# Recognition of a bacterial YhcH/YjgK/YiaL family protein by a minibinder

The starting design was a minibinder of 69 residues that laid its β-strands against those of a bacterial YhcH/YjgK/YiaL family protein and extended a loop among the target's charged side chains.

Target sequence: MIFSHIAHTAAEHYPPAIANAVAYLQKTDFTALPAGRYEDAETGYVVQILDLYTQAKNTLRPEVHRKNIDVQFLVSGTELIGVAIDNGHNVIEQELLEQRDIIFYQDMEDESWLTMQPGNFAVFFPQDVHRPACINQHPCNIRKVVVKIPLALFIKTNE

Starting design: MISVTFFHNGEQYTVQVDGTKLYLYMGGHDSYDEKTISPELYEKLEKMTKDERIQFFKDNEEYLPIRVN

Modelled complex:
């Protein structure tokens, strides 16, 4: 897992596939783009721009992805993201790997918390369990960006 | 690009439309499901306002993600 801030990081500190996602985030004005699903022409990455309302932790589920690395970037508002290492002990609530590249857990042990402010980003590898969009003190509207990096591309370009 | 986010029956949904594809989100989750829609429905959605699109999906739950439980 990586947790950083777009204004206080350098893309050369990361593996190439992640460096490309960080550079994309640094050069893009997400206040000028409508919410939607995009594909970045330079990287081919899927980019999701989401306008959401934060919810109580108990209404949100821990999730993992097996085929993609998630880069989650907060444009506006604030959220908590619960995180833990996938230890194989979490009870699966729903498995949608073939359809959506996702496993939902009922809960997770040893949960830690990321406090996301505008400019923060996090990188979730396949072993990084995360519970996004949780309330930080008060419910609020957020704009967040999710960049999907194919794991196969990450492995290939990290050789 | 069409994207709407709304609450319906205690659940938060986001629906993003790209041509004849719906990309579907539930809760605060960043993963999606997909559904294919007819070209005729896409044309109708494109002409709607944001509020009309939200009401359409509230009235037509077959286009929303499968409930988890």
């Amino acid at each position: 897992m990586i947790f950083s801030h777009i204004a206080h990081t350098a893309a050369e500190h990361y593996p190439p596939a992640i460096a490309n996602a960080v550079a994309y985030l640094q050069k893009t004005d997400f206040t000028a783009l409508p919410a939607g699903r995009y594909e970045d022409a330079e990287t081919g990455y899927v980019v999701q721009i989401l306008d959401l309302y934060t919810q109580a932790k108990n209404t949100l589920r821990p999730e993992v992805h097996r085929k993609n690395i998630d880069v989650q970037f907060l444009v506006s508002g604030t959220e908590l993201i619960g995180v833990a290492i996938d230890n194989g002990h979490n009870v699966i609530e729903q498995e949608l790997l073939e359809q959506r590249d996702i496993i939902f857990y009922q809960d997770m042990e040893d949960e830690s918390w990321l406090t996301m402010q505008p400019g923060n980003f996090a990188v979730f590898f396949p072993q990084d369990v995360h519970r996004p969009a949780c309330i930080n003190q008060h419910p609020c509207n957020i704009r967040k960006v999710v960049v999907k990096i194919p794991l196969a591309l990450f492995i290939k370009t990290n050789e | 690009m069409i994207s709407v986010t709304f609450f319906h029956n205690g659940e938060q949904y986001t629906v993003q439309v790209d041509g004849t594809k719906l990309y579907l989100y539930m809760g605060g989750h960043d993963s999606y499901d997909e559904k294919t829609i007819s070209p005729e429905l896409y044309e109708k959605l494109e002409k709607m306002t944001k509020d009309e699109r939200i009401q359409f999906f509230k009235d037509n739950e077959e286009y929303l993600p499968i409930r988890v439980n």

Nothing was measured experimentally: every structure was predicted, and every effect was judged from the computed interface.

Binder T5, Q12 and Q16 hydrogen-bonded to the target's backbone, while binder Y25 rested on target Q48 and L50. In the binder's central loop, H29 bonded to target E63 and D30 to target Q72. All mutations were made in the binder, and each mutant was compared with the parent sequence, meaning the best design up to that point.

## 1. Positions 25, 28, 33 and 68

The first mutant combined Y to T at position 25, G to F at 28, D to E at 33 and V to S at 68. Y25 had covered target Q48 and L50, and G28 had grazed target L52 and Q55. Computed binding went down sharply. No reliable placement emerged; a lost aromatic surface or a crowded loop could have been responsible.

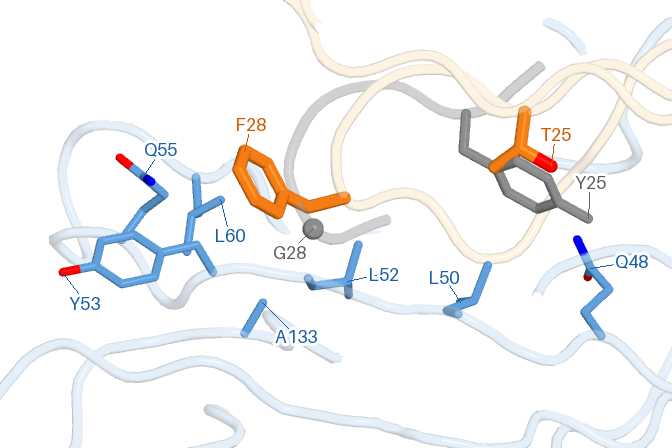
G to F at 28 and Y to T at 25 near target Q48, L50 and L52, with old side chains gray, new ones orange and target residues blue. In every panel, a dashed line is a polar contact in that particular model; a bond that most other predictions lack is treated as absent in the text.

## 2. Positions 30 to 33

The mutations were D to E at position 30, S to F at 31, Y to W at 32 and D to L at 33. D30 had engaged target Q72, V146 and K148, and the others target R100. The calculation disfavored the set. F31 reached target L96 and F104, but E30 lost the aspartate's partners while staying near target E63 and D70, probably leaving repulsion uncompensated.

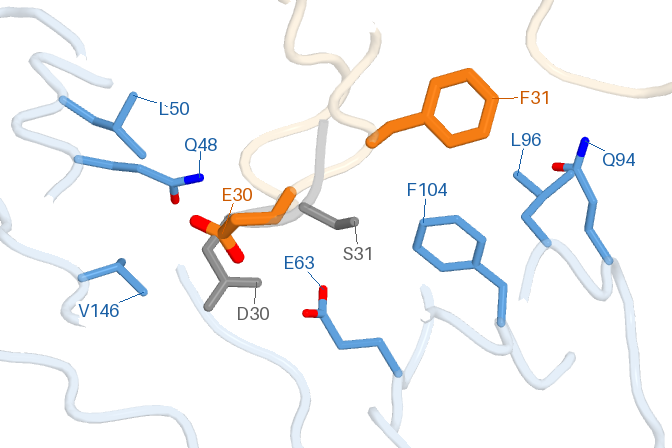
D to E at 30 and S to F at 31 near target E63, L96, F104 and V146.

## 3. Positions 17, 30, 39 and 56

D to P at position 30 replaced the partner of target Q72 and K148, alongside V to L at 17, P to A at 39 and F to Y at 56, all outside the interface. The combination was predicted to be damaging. P30 kept target V146 and bonded to target Q48 through its backbone, but the missing carboxylate plausibly mattered more.

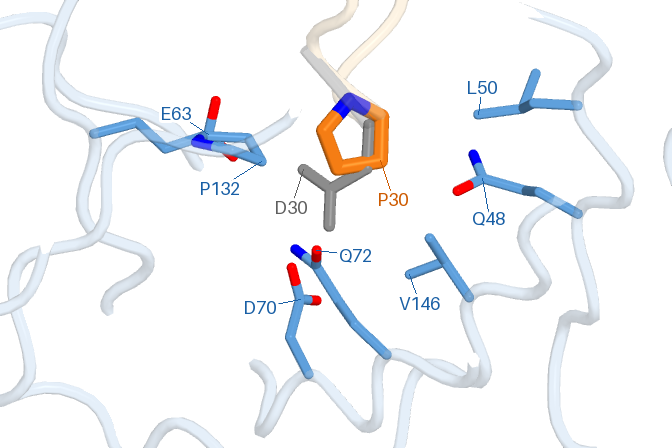
D to P at 30 among target Q48, E63, D70, Q72 and V146.

## 4. Positions 11, 14 and 68

This mutant carried E to I at position 11, T to V at 14 and V to D at 68. E11 had no lasting contact, T14 had skimmed target L50 to L52, and V68 had leaned on target R61 and Q94. Computed binding went up, and all three mutations entered the parent sequence.

D68 formed a salt bridge with target R61, while contacts at 11 and 14 stayed the same. Binder H29 also gained target L60 and the R61 backbone, although binder D30 lost target K148. Pairing an acid with the arginine was the likeliest benefit, but it was not tested alone.

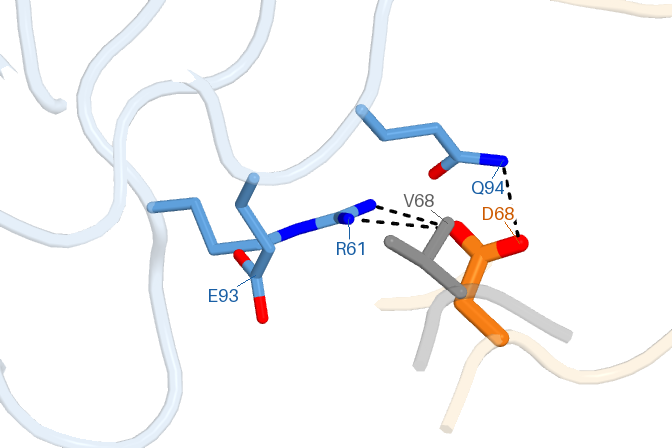
V to D at 68 beside target R61, E93 and Q94.

## 5. Positions 12, 14, 27 and 30

Next came Q to F at position 12, V to I at 14, G to Y at 27 and D to Y at 30. Q12 had bonded to target Y53 and Q55, and D30 to target Q72. The calculation strongly disfavored this mutant and could not place it with confidence. The rings may have both crowded the interface and removed hydrogen bonds.

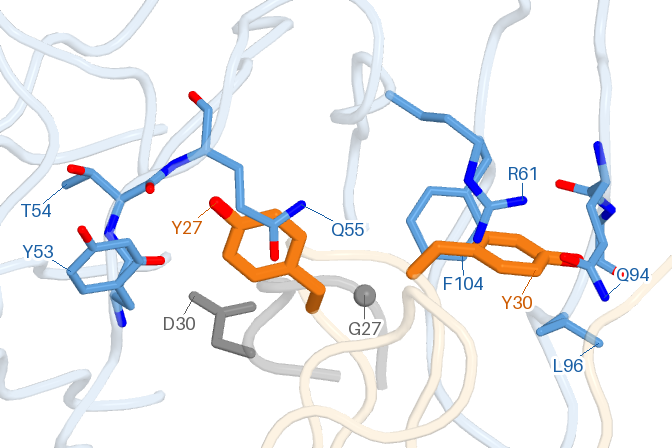
D to Y at 30 and G to Y at 27, overlaid on the parent's pose near target Q55, R61 and F104.

## 6. Positions 14, 17, 33 and 56

V to I at position 14 was joined by V to L at 17, D to A at 33 and F to Y at 56. V14 had only brushed target L50 to L52, D33 had formed a salt bridge with target R100, and the others lacked steady contacts. The set was predicted to be advantageous and was carried forward.

I14 settled against target L50, its extra carbon apparently closing a hydrophobic gap. A33 gave up the salt bridge, but the backbones of binder S31 and Y32 gained hydrogen bonds to target R100. Either change could have helped. L17 and Y56 remained outside the interface, and their presence here suggested that proline had been the liability in mutant 3.

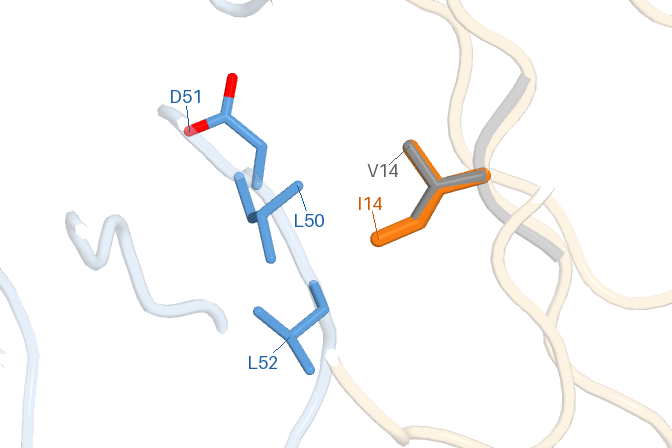
V to I at 14 beside target L50, D51 and L52.

## 7. Positions 5, 12 and 69

The mutations were T to H at position 5, Q to I at 12 and N to D at 69. T5 and Q12 had bonded to the backbone of target D51 and Y53, respectively, and the N69 backbone to target R100. They were expected to hurt badly. The binding mode became uncertain, perhaps because the polar attachments along the target strand were disrupted.

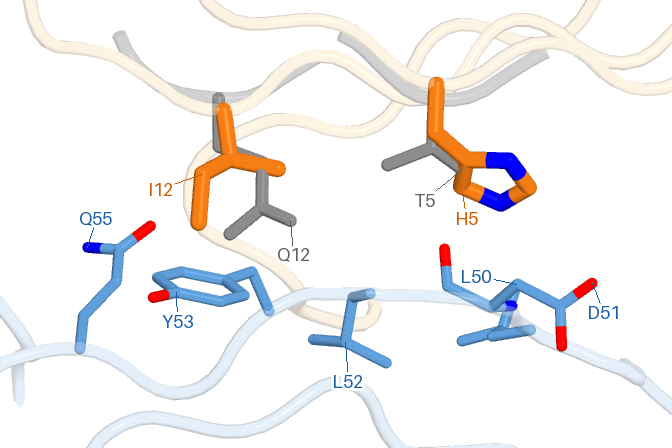
T to H at 5 and Q to I at 12, overlaid on the parent's pose near target D51, Y53 and Q55.

## 8. Positions 23, 25, 32 and 68

This mutant combined Y to F at position 23, Y to K at 25, Y to R at 32 and D to H at 68. The tyrosines had covered target R37, Q48 and L50, and D68 had paired with target R61 and R100. Computed binding fell steeply, and no dependable complex was found. Added positive charge probably suited this arginine-rich surface poorly.

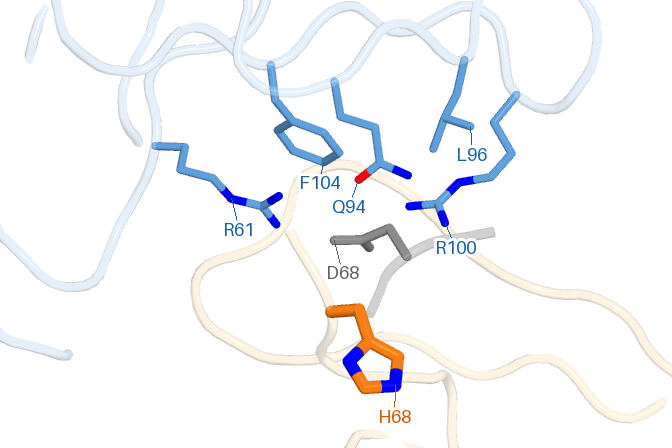
D to H at 68, overlaid on the parent's pose near target R61, Q94 and R100.

## 9. Positions 11, 53 and 68

I to E at position 11 and R to Q at 53 altered residues without steady contacts, while D to V at 68 replaced the partner of target R61 and R100. The result was predicted to be severely damaging. The binder shifted, with E11 pairing with target R100 and V68 merely grazing target Q99. Losing the acidic anchor may have allowed the movement.

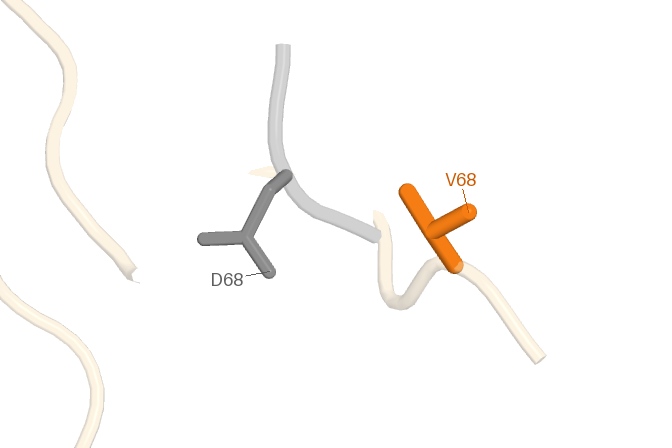
D to V at 68, with the parent binder superimposed on the new pose.

## 10. Positions 16, 29 and 68

Here Q to E at position 16 accompanied H to S at 29 and D to V at 68. Q16 had bonded to the backbone of target R37 and I49, H29 had nestled among target L60, R61, E63 and F104, and D68 had bridged target R61 and R100. The calculation heavily disfavored the mutant. S29 retained only target E63 and F104, E16 lost its hydrogen bonds, and V68 made no salt bridge. Each loss could have contributed.

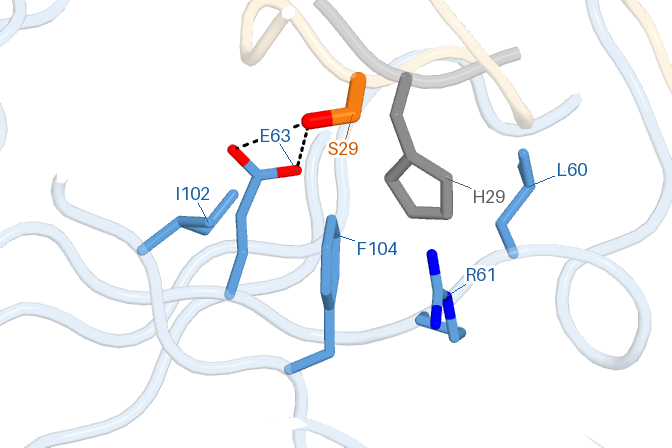
H to S at 29 among target L60, R61, E63 and F104.

## 11. Positions 12, 16 and 31

The mutations were Q to Y at position 12, Q to N at 16 and S to Q at 31. Both glutamines had bonded to the target's backbone, and S31 to target R100. Computed binding dropped greatly, leaving no trustworthy pose. All the replacements could form hydrogen bonds, so reach and geometry probably mattered beyond polarity.

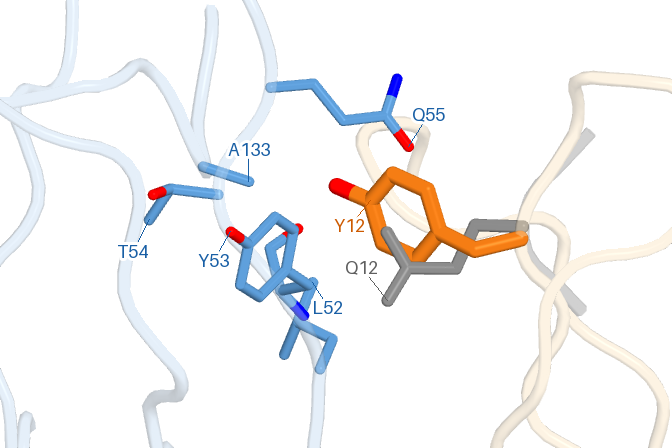
Q to Y at 12, overlaid on the parent's pose near target L52, Y53 and Q55.

## 12. Positions 27, 30 and 33

This mutant carried G to A at position 27, D to E at 30 and A to G at 33. The G27 backbone had bonded to target Q55, and D30 had engaged target Q48, Q72, K144 and V146. The set was expected to hurt substantially. A27 lost the hydrogen bond, and E30 turned to target H65 and K148. As in mutant 2, glutamate seemed too long for the aspartate's site.

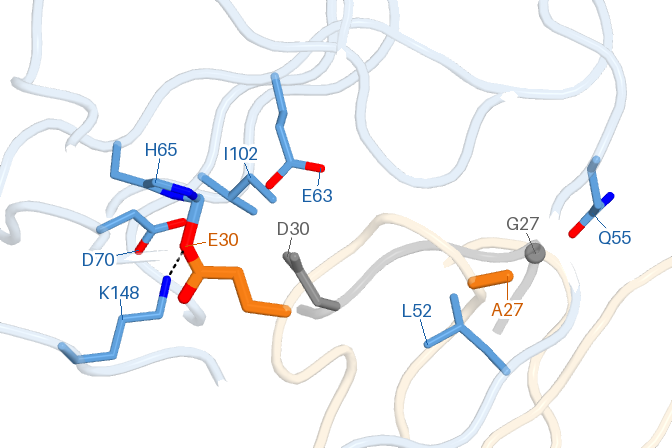
D to E at 30 and G to A at 27 near target Q55, H65 and K148.

## 13. Positions 14, 16 and 28

I to V at position 14 came with Q to Y at 16 and G to M at 28. I14 had touched target L50, Q16 the backbone of target R37 and I49, and G28 target Q55. The calculation strongly disfavored them. Without a credible pose the cause stayed open, although added bulk at 16 or 28 was plausible.

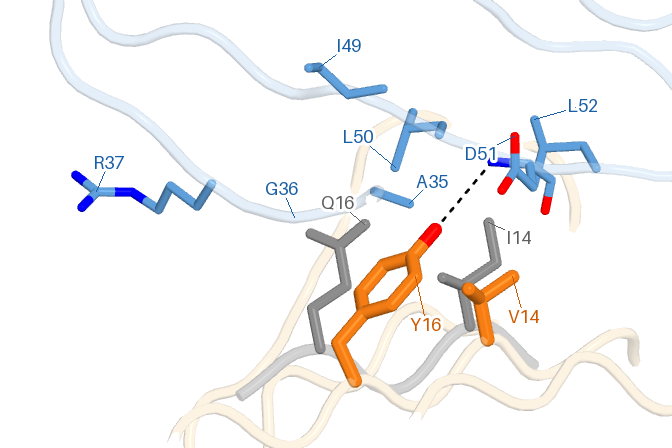
Q to Y at 16 and I to V at 14 near target R37, I49 and L50.

## 14. Positions 28, 31 and 32

The loop received G to P at position 28, S to T at 31 and Y to W at 32. G28 had hydrogen-bonded to target Q55, S31 to target R100, and Y32 to target R37 and R100. Computed binding went far down. P28 met target L60, T31 target R100, and W32 target G36 and R37, but this packing apparently could not replace the lost hydrogen bonds.

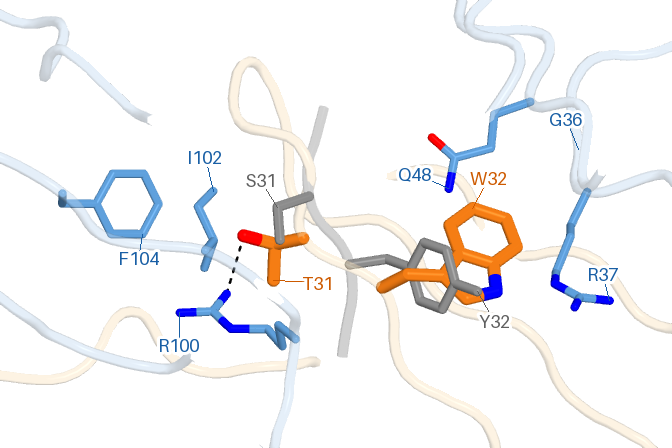
Y to W at 32 and S to T at 31 near target G36, R37 and R100.

## 15. Positions 5, 12, 27 and 33

The mutations were T to A at position 5, Q to S at 12, G to N at 27 and A to D at 33. T5, Q12 and G27 had supplied hydrogen bonds along target D51, Y53 and Q55. The mutant was predicted to be highly damaging, and its placement was unresolved. The shorter side chains at 5 and 12 may have failed to reach the target's backbone.

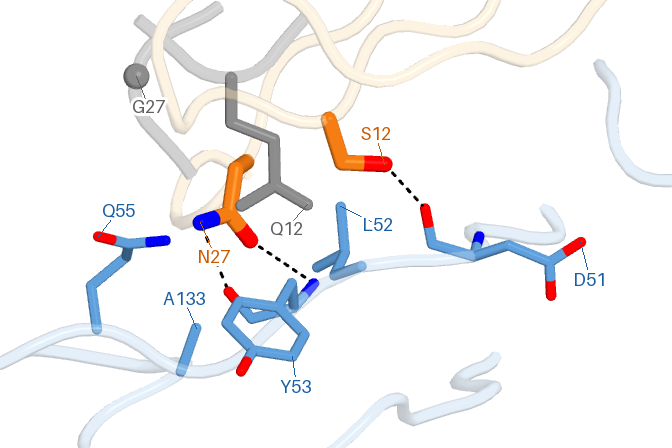
Q to S at 12 and G to N at 27 near target D51, Y53 and Q55.

## 16. Positions 29, 31 and 69

H to F at position 29 was combined with S to K at 31 and N to F at 69. H29 had bonded to target R61 and E63, and the others to target R100. These mutations were expected to hurt greatly. No convincing complex emerged, possibly because phenylalanine lacked histidine's polar nitrogens and lysine brought positive charge toward target R100.

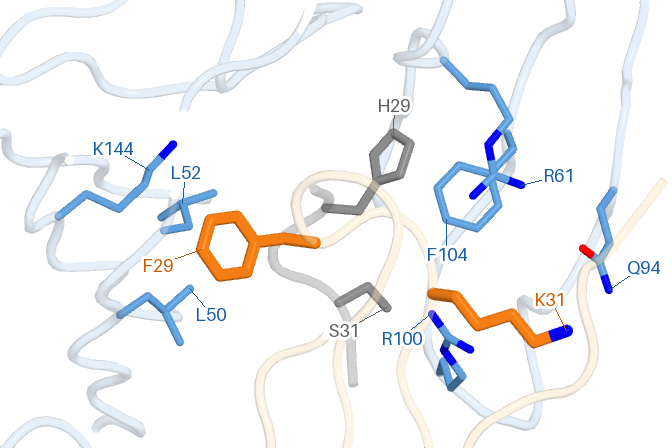
H to F at 29 and S to K at 31, overlaid on the parent's pose near target R61, R100 and F104.

## 17. Positions 7, 14, 33 and 68

This mutant carried F to Y at position 7, I to T at 14, A to D at 33 and D to V at 68. F7 had contacted target Y53, I14 target L50, and D68 target R61 and R100. Computed binding fell sharply. Y7 kept its contact and D33 paired with target R100, which apparently did not offset looser packing at 14 and the salt bridges lost at 68.

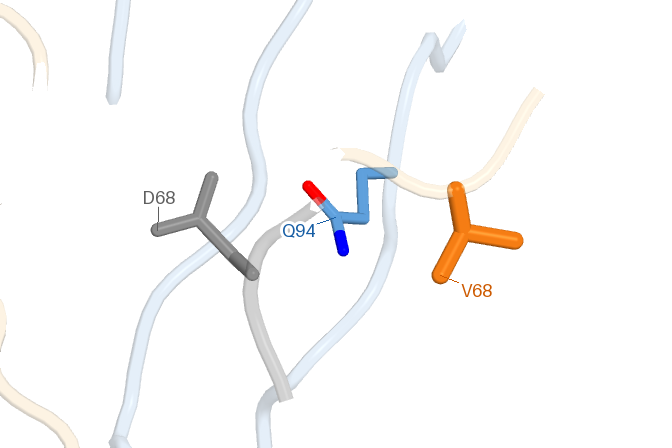
D to V at 68 near target Q94, with the parent binder superimposed on the new pose.

## 18. Positions 14, 30, 33 and 68

D to S at position 30 joined I to T at 14, A to D at 33 and D to V at 68. D30 had engaged target Q72 and K144 while lying near acidic target E63 and D70. The calculation strongly disfavored the combination. S30 removed the like-charge pairing and bonded to target D70 and K148, but the losses at 14 and 68 recurred, obscuring serine's own effect.

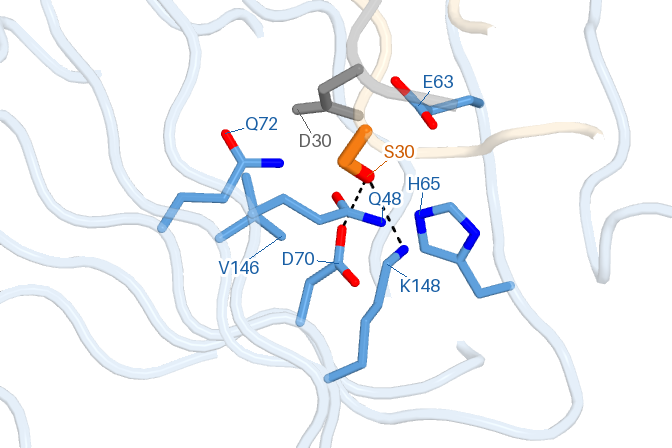
D to S at 30 among target E63, D70, Q72 and K148.

## What the predictions favored

The best design was mutant 6, which also carried the mutations of mutant 4. Its computed binding was far above that of the starting design.

Final design: MISVTFFHNGIQYIVQLDGTKLYLYMGGHDSYAEKTISPELYEKLEKMTKDERIQYFKDNEEYLPIRDN

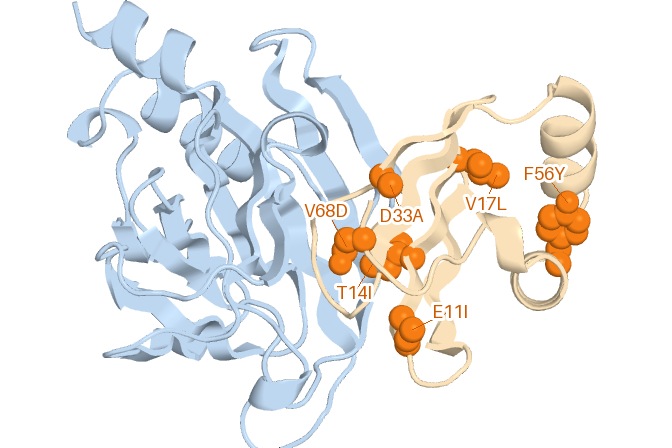
The final complex, with the target pale blue, the binder pale orange and side chains differing from the start as orange spheres.

Because mutations always came in groups, preferences at single positions remained inferences. Along the binder's strands, the predictions favored polar side chains able to reach the target's backbone: threonine at 5 and glutamine at 12 and 16. Beside them, isoleucine at 14 and tyrosine at 25 gave target L50 a hydrophobic cover.

In the binder's loop, they favored glycines at 27 and 28 next to target Q55, histidine at 29 for both packing and hydrogen bonding, and aspartate at 30 for target Q72 and K144, despite neighboring acids. Serine at 31 and tyrosine at 32 served target R100 and R37. Near the C-terminus, they favored an acid at 68 between target R61 and R100, whereas the acid at 33 appeared dispensable.

The combinations to avoid, according to the calculation, were those that added bulk to the loop, changed the reach of the side chains bonding to the target's backbone, removed the acid at 68, or brought positive charge toward the target's arginines.